How does a binder cover an oily patch that is ringed with charges? This site on an ASCH domain-containing protein from Eubacteriales presents aliphatic and aromatic side chains, which favor burial, beside acidic and basic ones, which need water or a polar partner. Nothing here was measured: all structures and effects on binding are computed predictions.

The target sequence is: MKAITIWQPWASLLACGGKRFETRSWATSYRGPIAIHAAKKSVFDALALIPVPVALEMKRLIGAEWKDLPTGAVIATANLVGCHGICEVQKDRTSPRVAGYRDCNRIGTWIVASDREVSFGDWTPGRYAWELSDMKIIASVPVSGRQGLWEWKEGAP

The starting design, an 81-residue minibinder, is: VRRRRRRSSSRRRRRRRSLLRELFRRYNDFLRDSRRRGESLDDADEYLDLIGDDLADAFGYDDDFDYDSFKDYLRSYRVRR

Co-folded model of the target and the binder:
């Protein structure tokens, strides 16, 4: 199964369904089963990057104490159903420019990203939003992470 | 008698303290803004719960650490004044 390594708390935010897109600077043509691997990095290192109101929203969605979040492990599986180009979108000339994406599954269609999703990722134009579906939390499987999209032997430590 | 700490251990503690000072500054700024607006302090208190274990450890409190007393101390104390 393919896997992607994500820092906490964003890995748990995906696992609980509070976040539906993983944003990356690089695209993939891969579609299908994907494992969510939580990096070894301490969740508290990430807090310096997150505004207080956003951190509180994340805490409330995850519902677990952040000191107890799994690290260095596969924590969930999902289905990778899209890899969309991030862009600025404007409904009309009087509307503000906001973050969105070009739907790779519907050519010529663009979608405004929700404020919540924008607060939970890097939606800079030119990056990619990886759309995940069918998220399933699993018992954590300790394993070292790797850069990029890597091969995980299911159930192996 | 002179016991030197390992360089990697000392760097890790320095980085951790620097991180915790930044988080405490964010807390104090948020608390000040909430008071200025007349808003409830519940969100500031919840943020302390989120970061409290690491703050306690940085200040050298032991396993018997009382988070409620520590939160009261932080609310009453202004490190940057």
């Amino acid at each position: 199964m393919k896997a992607i390594t994500i820092w906490q708390p964003w890995a748990s935010l995906l696992a609980c369904g509070g976040k539906r897109f993983e944003t990356r600077s690089w695209a993939t043509s891969y579609r299908g089963p994907i494992a969510i691997h939580a990096a070894k990095k301490s969740v508290f290192d990430a807090l310096a990057l997150i505004p207080v109101p956003v951190a509180l929203e994340m805490k409330r969605l995850i519902g677990a104490e952040w000191k107890d979040l799994p690290t260095g492990a596969v924590i969930a599986t999902a289905n990778l159903v899209g890899c969309h180009g991030i862009c600025e979108v404007q409904k009309d000339r009087t509307s503000p420019r906001v973050a969105g994406y070009r739907d790779c599954n519907r050519i010529g269609t663009w979608i405004v990203a929700s404020d919540r999703e924008v607060s939970f990722g890097d939606w800079t134009p030119g990056r990619y939003a990886w759309e995940l579906s069918d998220m399933k939390i699993i018992a954590s499987v300790p394993v070292s992470g790797r850069q990029g999209l890597w091969e995980w032997k299911e159930g192996a430590p | 008698v002179r016991r030197r700490r390992r360089r990697s251990s000392s760097r890790r503690r320095r980085r951790r303290r620097s991180l915790l000072r930044e988080l405490f500054r964010r807390y104090n700024d948020f608390l000040r803004d909430s008071r200025r607006r007349g808003e409830s302090l519940d969100d500031a208190d919840e943020y302390l719960d989120l970061i409290g274990d690491d703050l306690a450890d940085a200040f050298g409190y032991d396993d018997d650490f009382d988070y409620d007393s520590f939160k009261d101390y932080l609310r009453s104390y202004r490190v940057r004044r």

On the binder's first helix, L19, L23, R26 and F30 lie along target F44, L47, A48, V52 and P53. Its second helix adds the hydrophobic Y47 and L50, with acidic neighbors that reach target K59, R60 and K67. Each mutant is made from the running best, initially this design, and compared with it.

Is D43N/L50I bad news for binding? Yes, the prediction is worse, with no reliable bound arrangement. Binder D43 pairs with target R60, while binder L50 nestles among target L47, A55, K59 and W66. Asparagine removes the charge, and isoleucine branches closer to the backbone, which may fit that hollow less well.

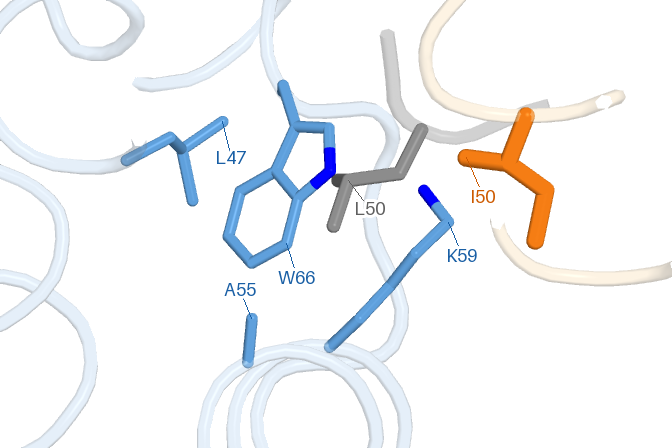
Binder L50I is shown with the old side chain in gray, the new in orange, and target L47, A55, K59 and W66 in blue. The close-ups each come from a single predicted structure, whose polar contacts are dashed; the text goes by what most predictions agree on, which may be fewer bonds.

Would L19R/E46D outcompete the running best for the target? No, it is predicted to lose badly, and its placement is uncertain. Arginine puts a charge where binder L19 meets target F44. Binder E46 rests against target L56 and forms salt bridges with K59 and R60, which the shorter aspartate may struggle to reach.

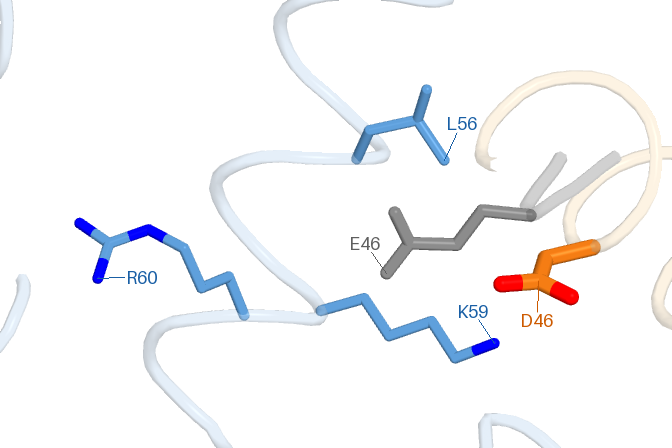
Binder E46D is shown with target L56, K59 and R60.

Is L23A/D54E expected to keep, gain or lose binding? It is expected to lose a great deal. Binder L23, against target L47, shrinks, while binder D54, against target F44, becomes a longer acid. Extending a carboxylate toward an aromatic ring may be costly, but without a dependable structure neither mutation can be singled out.

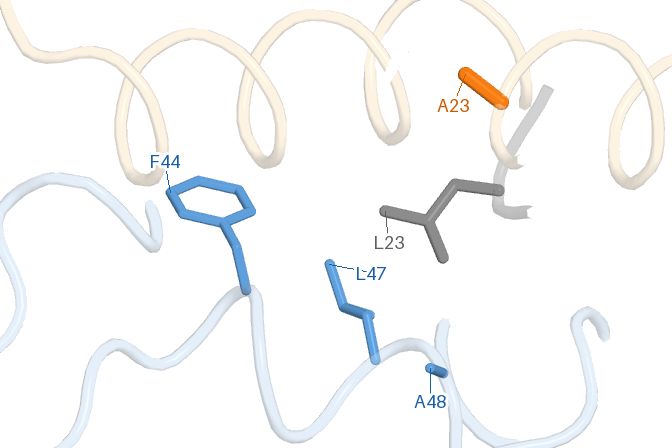
Binder L23A is shown with target F44, L47 and A48.

For binding, is F30V/Y47M an upgrade or a downgrade? A large predicted downgrade, with no convincing fit. Binder F30 covers target V52 and P53, and binder Y47 covers target V52 and L56. Removing both rings plausibly leaves this nonpolar stretch poorly enclosed.

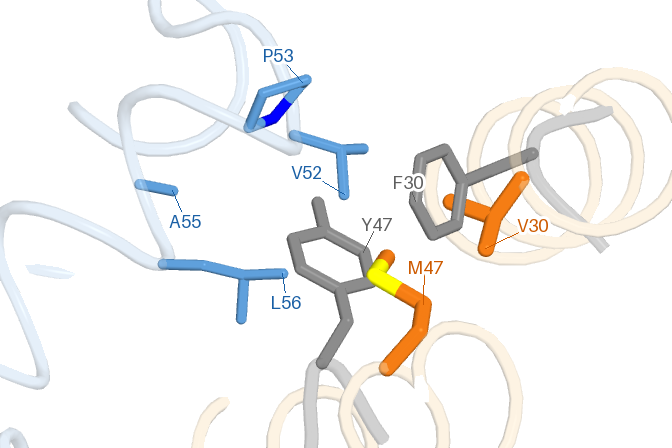
Binder F30V/Y47M is shown with target V52, P53, A55 and L56.

Should L19K/Y47R be avoided? Yes, computed binding drops sharply, and no clear complex emerges. Lysine replaces the leucine on target F44, and arginine replaces the tyrosine on target V52 and L56. Burying either charge there would probably cost hydration with little in return.

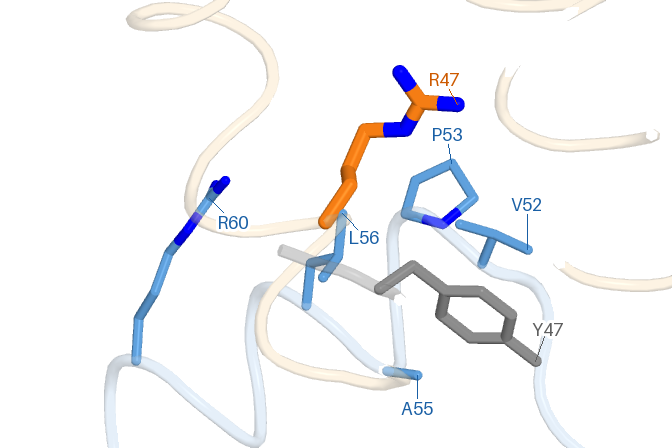
Binder Y47R is shown with target V52, P53, A55, L56 and R60.

Where does L19P/L50F belong: stronger binder, weaker binder or no change? Much weaker, by prediction, and without a trustworthy placement. Proline lacks a backbone NH and may distort the first helix where binder L19 meets target F44. Phenylalanine may be too bulky for the space binder L50 fills beside target L47 and W66.

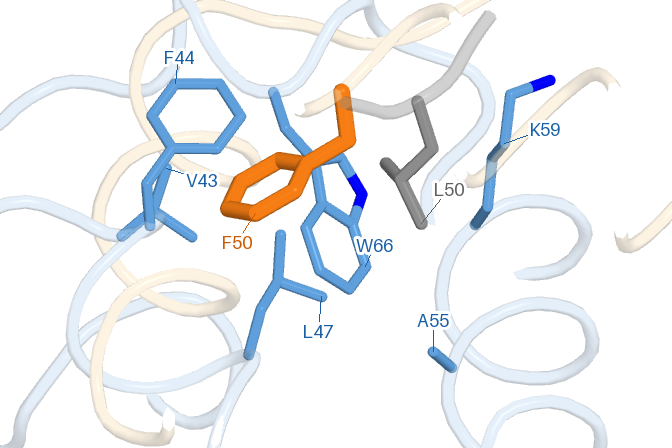
Binder L50F is shown with target V43, F44, L47, A55, K59 and W66.

Is L19Y/D53N bad news for binding? Yes, very bad in the model, which leaves the new contacts unresolved. Binder D53 forms a salt bridge with target K67 that neutral asparagine cannot, and tyrosine is bulkier than the leucine against target F44. Either change could contribute.

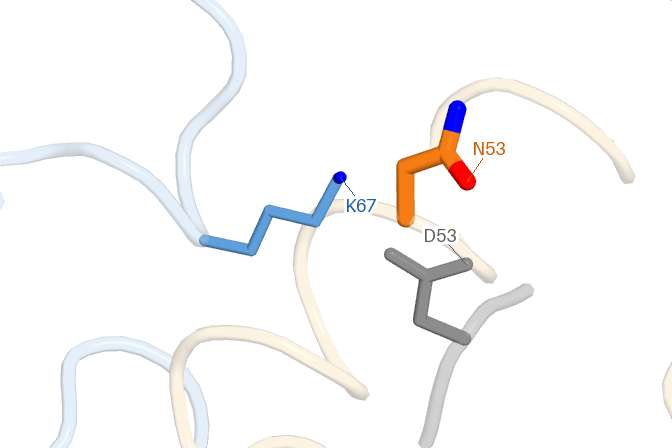
Binder D53N is shown with target K67.

Would R15A/L50M outcompete the running best? No, it is expected to lose, and how it would sit is unclear. Alanine gives up the salt bridge from binder R15 to target D45. Methionine keeps binder position 50 hydrophobic, but its flexible chain may settle less readily between target L47 and W66.

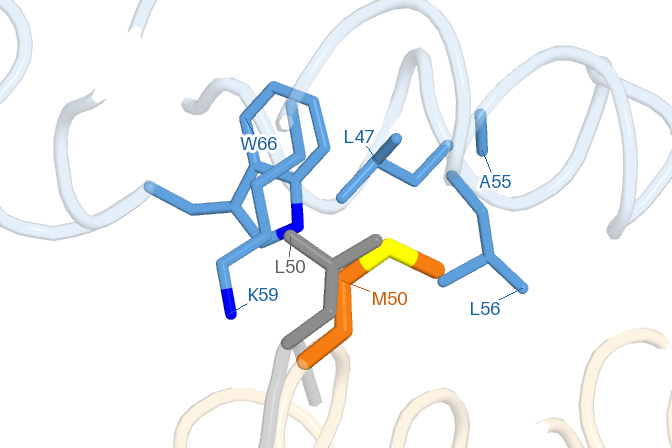
Binder L50M is shown with target L47, A55, L56, K59 and W66.

Is E22R/A58Y likely to keep, gain or lose binding? It is predicted to gain, and becomes the running best. Neither original residue touches the target steadily. Binder R22, on the first helix, now grazes target A48, while binder Y58, on the second, finds no lasting partner. These contacts do not explain the gain.

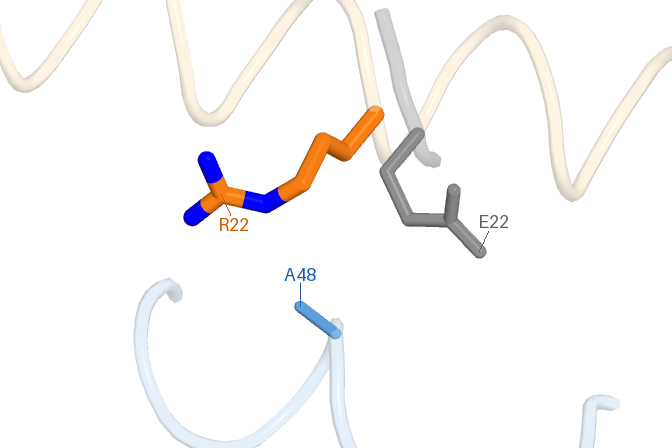
Binder E22R is shown with target A48.

Is L23K/D29R an upgrade or a downgrade? A steep downgrade in predicted binding, with no well-defined complex. Binder D29 has no regular target contact, whereas binder L23 now lies against target L47 and A48. Lysine's charge on that nonpolar surface is the likelier problem, though it is not tested alone.

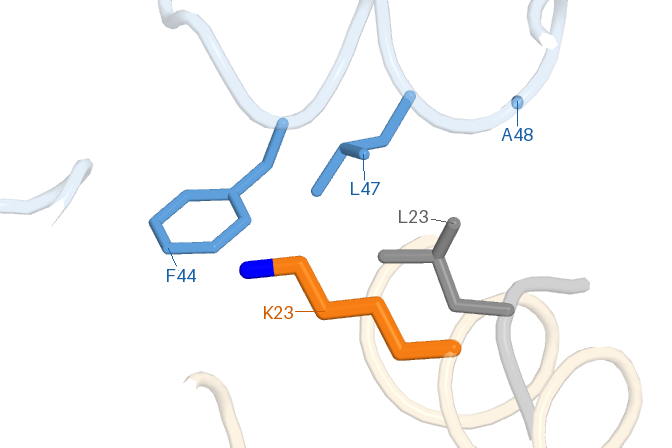
Binder L23K is shown with target F44, L47 and A48.

Should D54A/R81Q be avoided? No, modelled binding rises greatly, and both mutations join the running best. Binder D54 only brushes target F44 by this stage, but A54 sits against the ring; the binder's terminal position 81 has no steady contact either way. Binder D53 also reaches F44, although near the like-charged target E65, binder D57 gains a hydrogen bond to target S42, and binder L19 leaves F44. Removing an acid plausibly lets the second helix settle onto the ring.

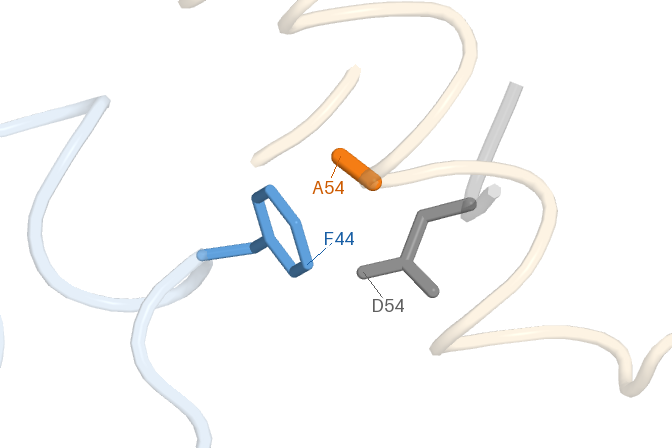
Binder D54A is shown with target F44.

Does E39Y/S69D give a stronger binder, a weaker one or no change? A weaker one is predicted. In a binder loop, Y39 reaches target P53, which E39 does not, and position 69 on the third helix stays out of contact. However, binder E46 loses its packing with target L56 and K59 and its salt bridge to K59, perhaps outweighing the new contact.

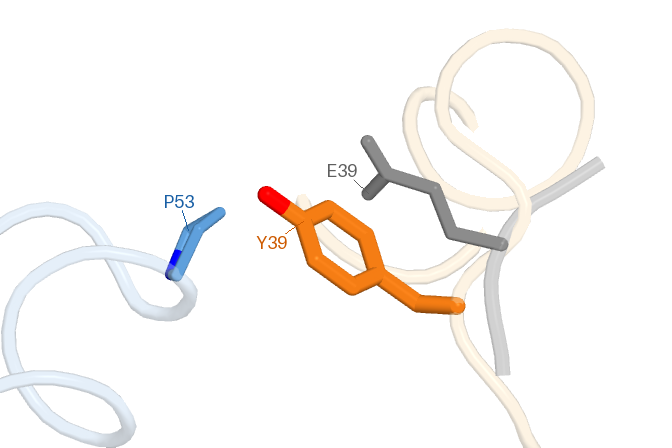
Binder E39Y is shown with target P53.

Is E39Y/F70L bad news for binding? Yes, the predicted loss is large. Binder Y39 only skims target P53, and binder position 70 has no steady target contact before or after. A smaller side chain there might disturb the binder's own packing, but the interface offers no clear explanation.

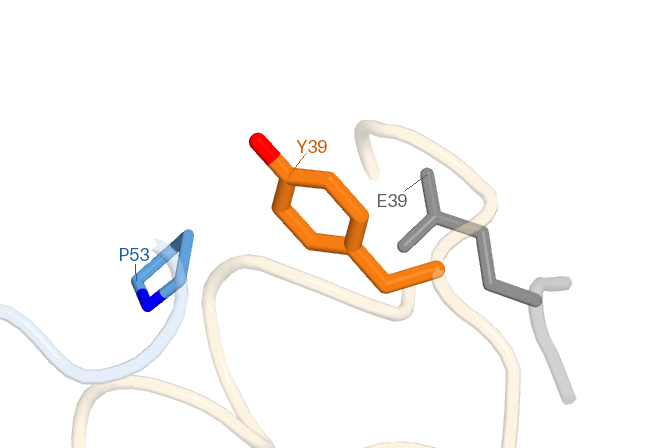
Binder E39Y appears alongside target P53.

Would R3K/E39Y outcompete the running best? No, it is expected to fall far behind. Binder loop position 3 stays positive and off the target, and Y39 again just grazes target P53. The salt bridge between binder R15 and target D45 disappears, which may contribute. The recurring E39Y is suspect, although it always has a companion mutation.

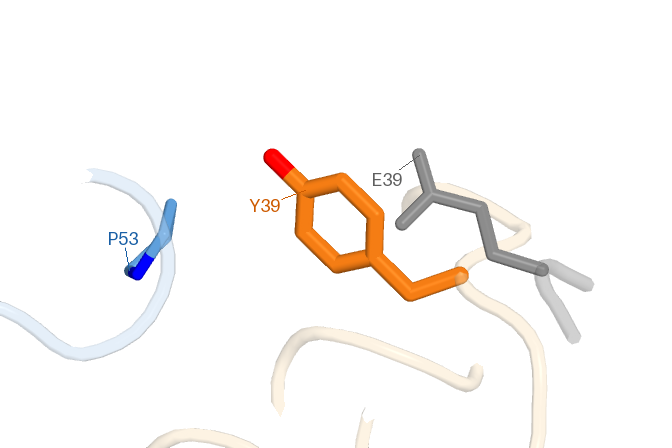
Target P53 is drawn with binder E39Y.

Is L23K/R26I expected to keep, gain or lose binding? It is expected to lose heavily, with no credible docking. Lysine again brings charge to the position facing target L47 and A48. Binder R26 hydrogen-bonds to the backbone of target A48, which an isoleucine side chain cannot do.

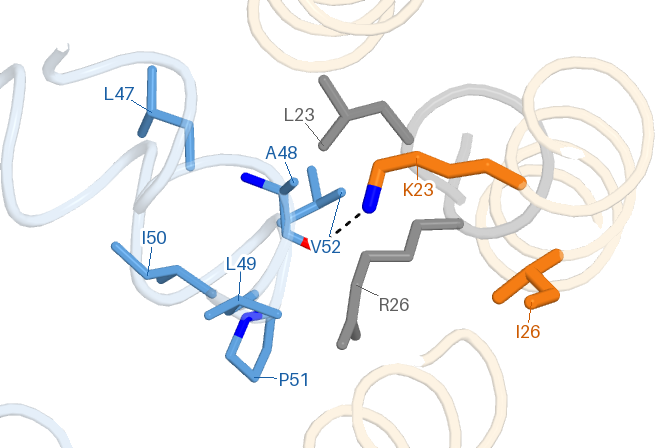
Binder L23K/R26I is shown with target L47, A48, L49, I50, P51 and V52.

Is E46L/L50K an upgrade or a downgrade? A severe computed downgrade, leaving the bound geometry in doubt. Leucine cannot keep binder E46's salt bridges to target K59 and R60. Lysine replaces a leucine enclosed by target L47, K59 and W66, so it probably faces both burial and a like charge.

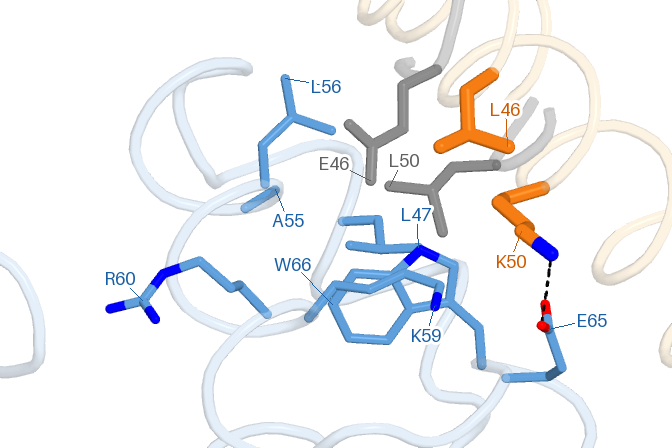
Binder E46L/L50K is shown with target L47, A55, L56, K59, R60, E65 and W66.

Should F30L/D53E be avoided? Not necessarily; it is predicted to be about neutral, and the running best stays. Binder L30 only brushes target V52, where F30 covers both V52 and P53. The longer binder E53 keeps target F44, adds packing with E65, W66 and K67, and hydrogen-bonds to the backbones of the latter two, while staying near E65's charge. Binder R26 gains contacts with target A48, I50 and V52, but binder E46 loses target L56 and its salt bridge to K59. Gains and losses may cancel.

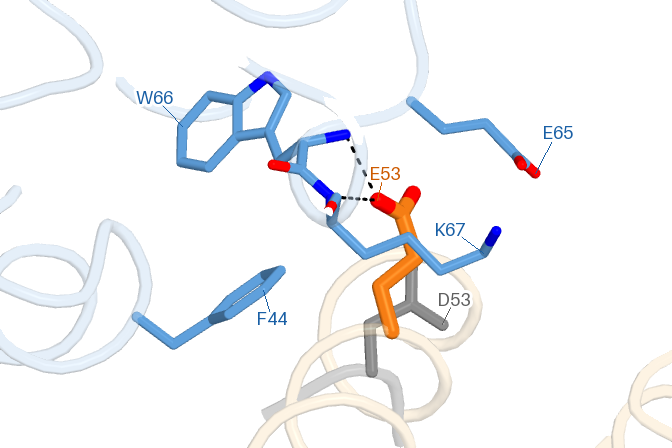
Binder D53E is shown with target F44, E65, W66 and K67.

Which bin fits L23E/R26M: stronger, weaker or unchanged? Far weaker, as modelled, with no settled arrangement. Glutamate opposite target L47 and A48 probably poses the same burial problem as lysine. Methionine, meanwhile, lacks the hydrogen-bond donors that binder R26 can offer the backbone of target A48.

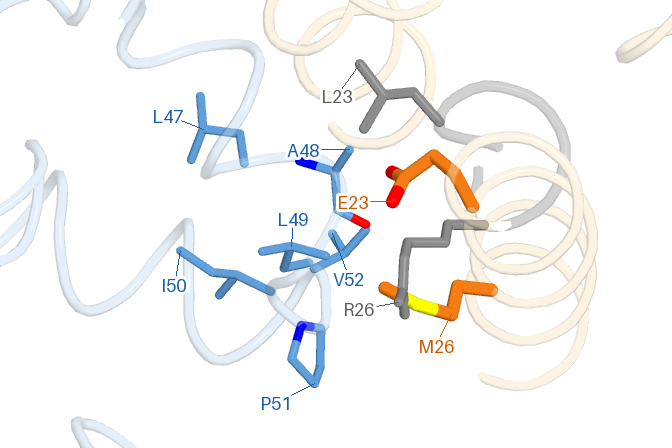
Binder L23E/R26M is shown with target L47, A48, L49, I50, P51 and V52.

Is L23A/D43A bad news for binding? No, the prediction is good news, and this mutant becomes the running best. Binder A23 keeps target L47 but releases A48, and binder A43 loses the salt bridge to target R60 and only skims L56. In return, binder L19 reaches target A48, binder R26 meets target I50, and binder Y47 hydrogen-bonds to the backbone of target L47. Smaller side chains may let the helices seat more closely. The earlier loss with L23A may therefore reflect D54E or the different surrounding sequence.

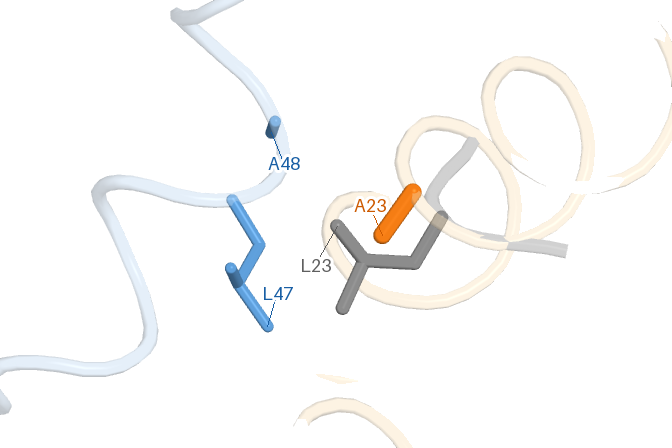
Binder L23A is shown with target L47 and A48.

The best design overall carries E22R/L23A/D43A/D54A/A58Y/R81Q. It has a confidently modelled interface and is predicted to bind far better than the start.

Its sequence is: VRRRRRRSSSRRRRRRRSLLRRAFRRYNDFLRDSRRRGESLDAADEYLDLIGDALADYFGYDDDFDYDSFKDYLRSYRVRQ

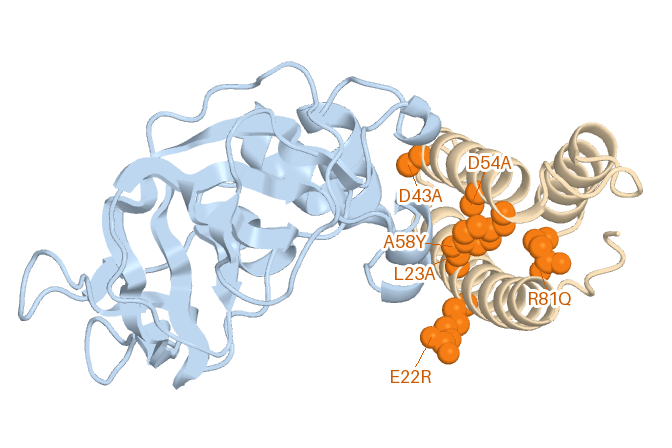
The whole final complex is shown with the target in pale blue, the binder in pale orange, and side chains that differ from the start as orange spheres.

The predictions favor a nonpolar center on the binder. Leucine at binder position 50 fills the space among target L47, K59 and W66, and every mutant replacing it fares worse. Binder F30 and Y47 cover target V52 and its neighbors, though F30L is tolerated alongside D53E. Alanine appears to suit binder positions 23 and 54, facing target L47 and F44 respectively, and also fits at 43.

Around that center, they favor polar partners: binder R15 for target D45, binder E46 for target K59, binder R26 for the backbone of target A48, and binder D57 for target S42. In the final complex, binder Y58 serves both purposes, lying against target F44 while hydrogen-bonding to target D45 and the backbone of both residues.

Because the mutations come in pairs, lessons about single positions remain inferences. With that caution, the predictions argue against charge at binder positions 19, 23, 47 and 50, an acid at 54, proline in the first helix, tyrosine at 39, and removing the rings at 30 and 47 together.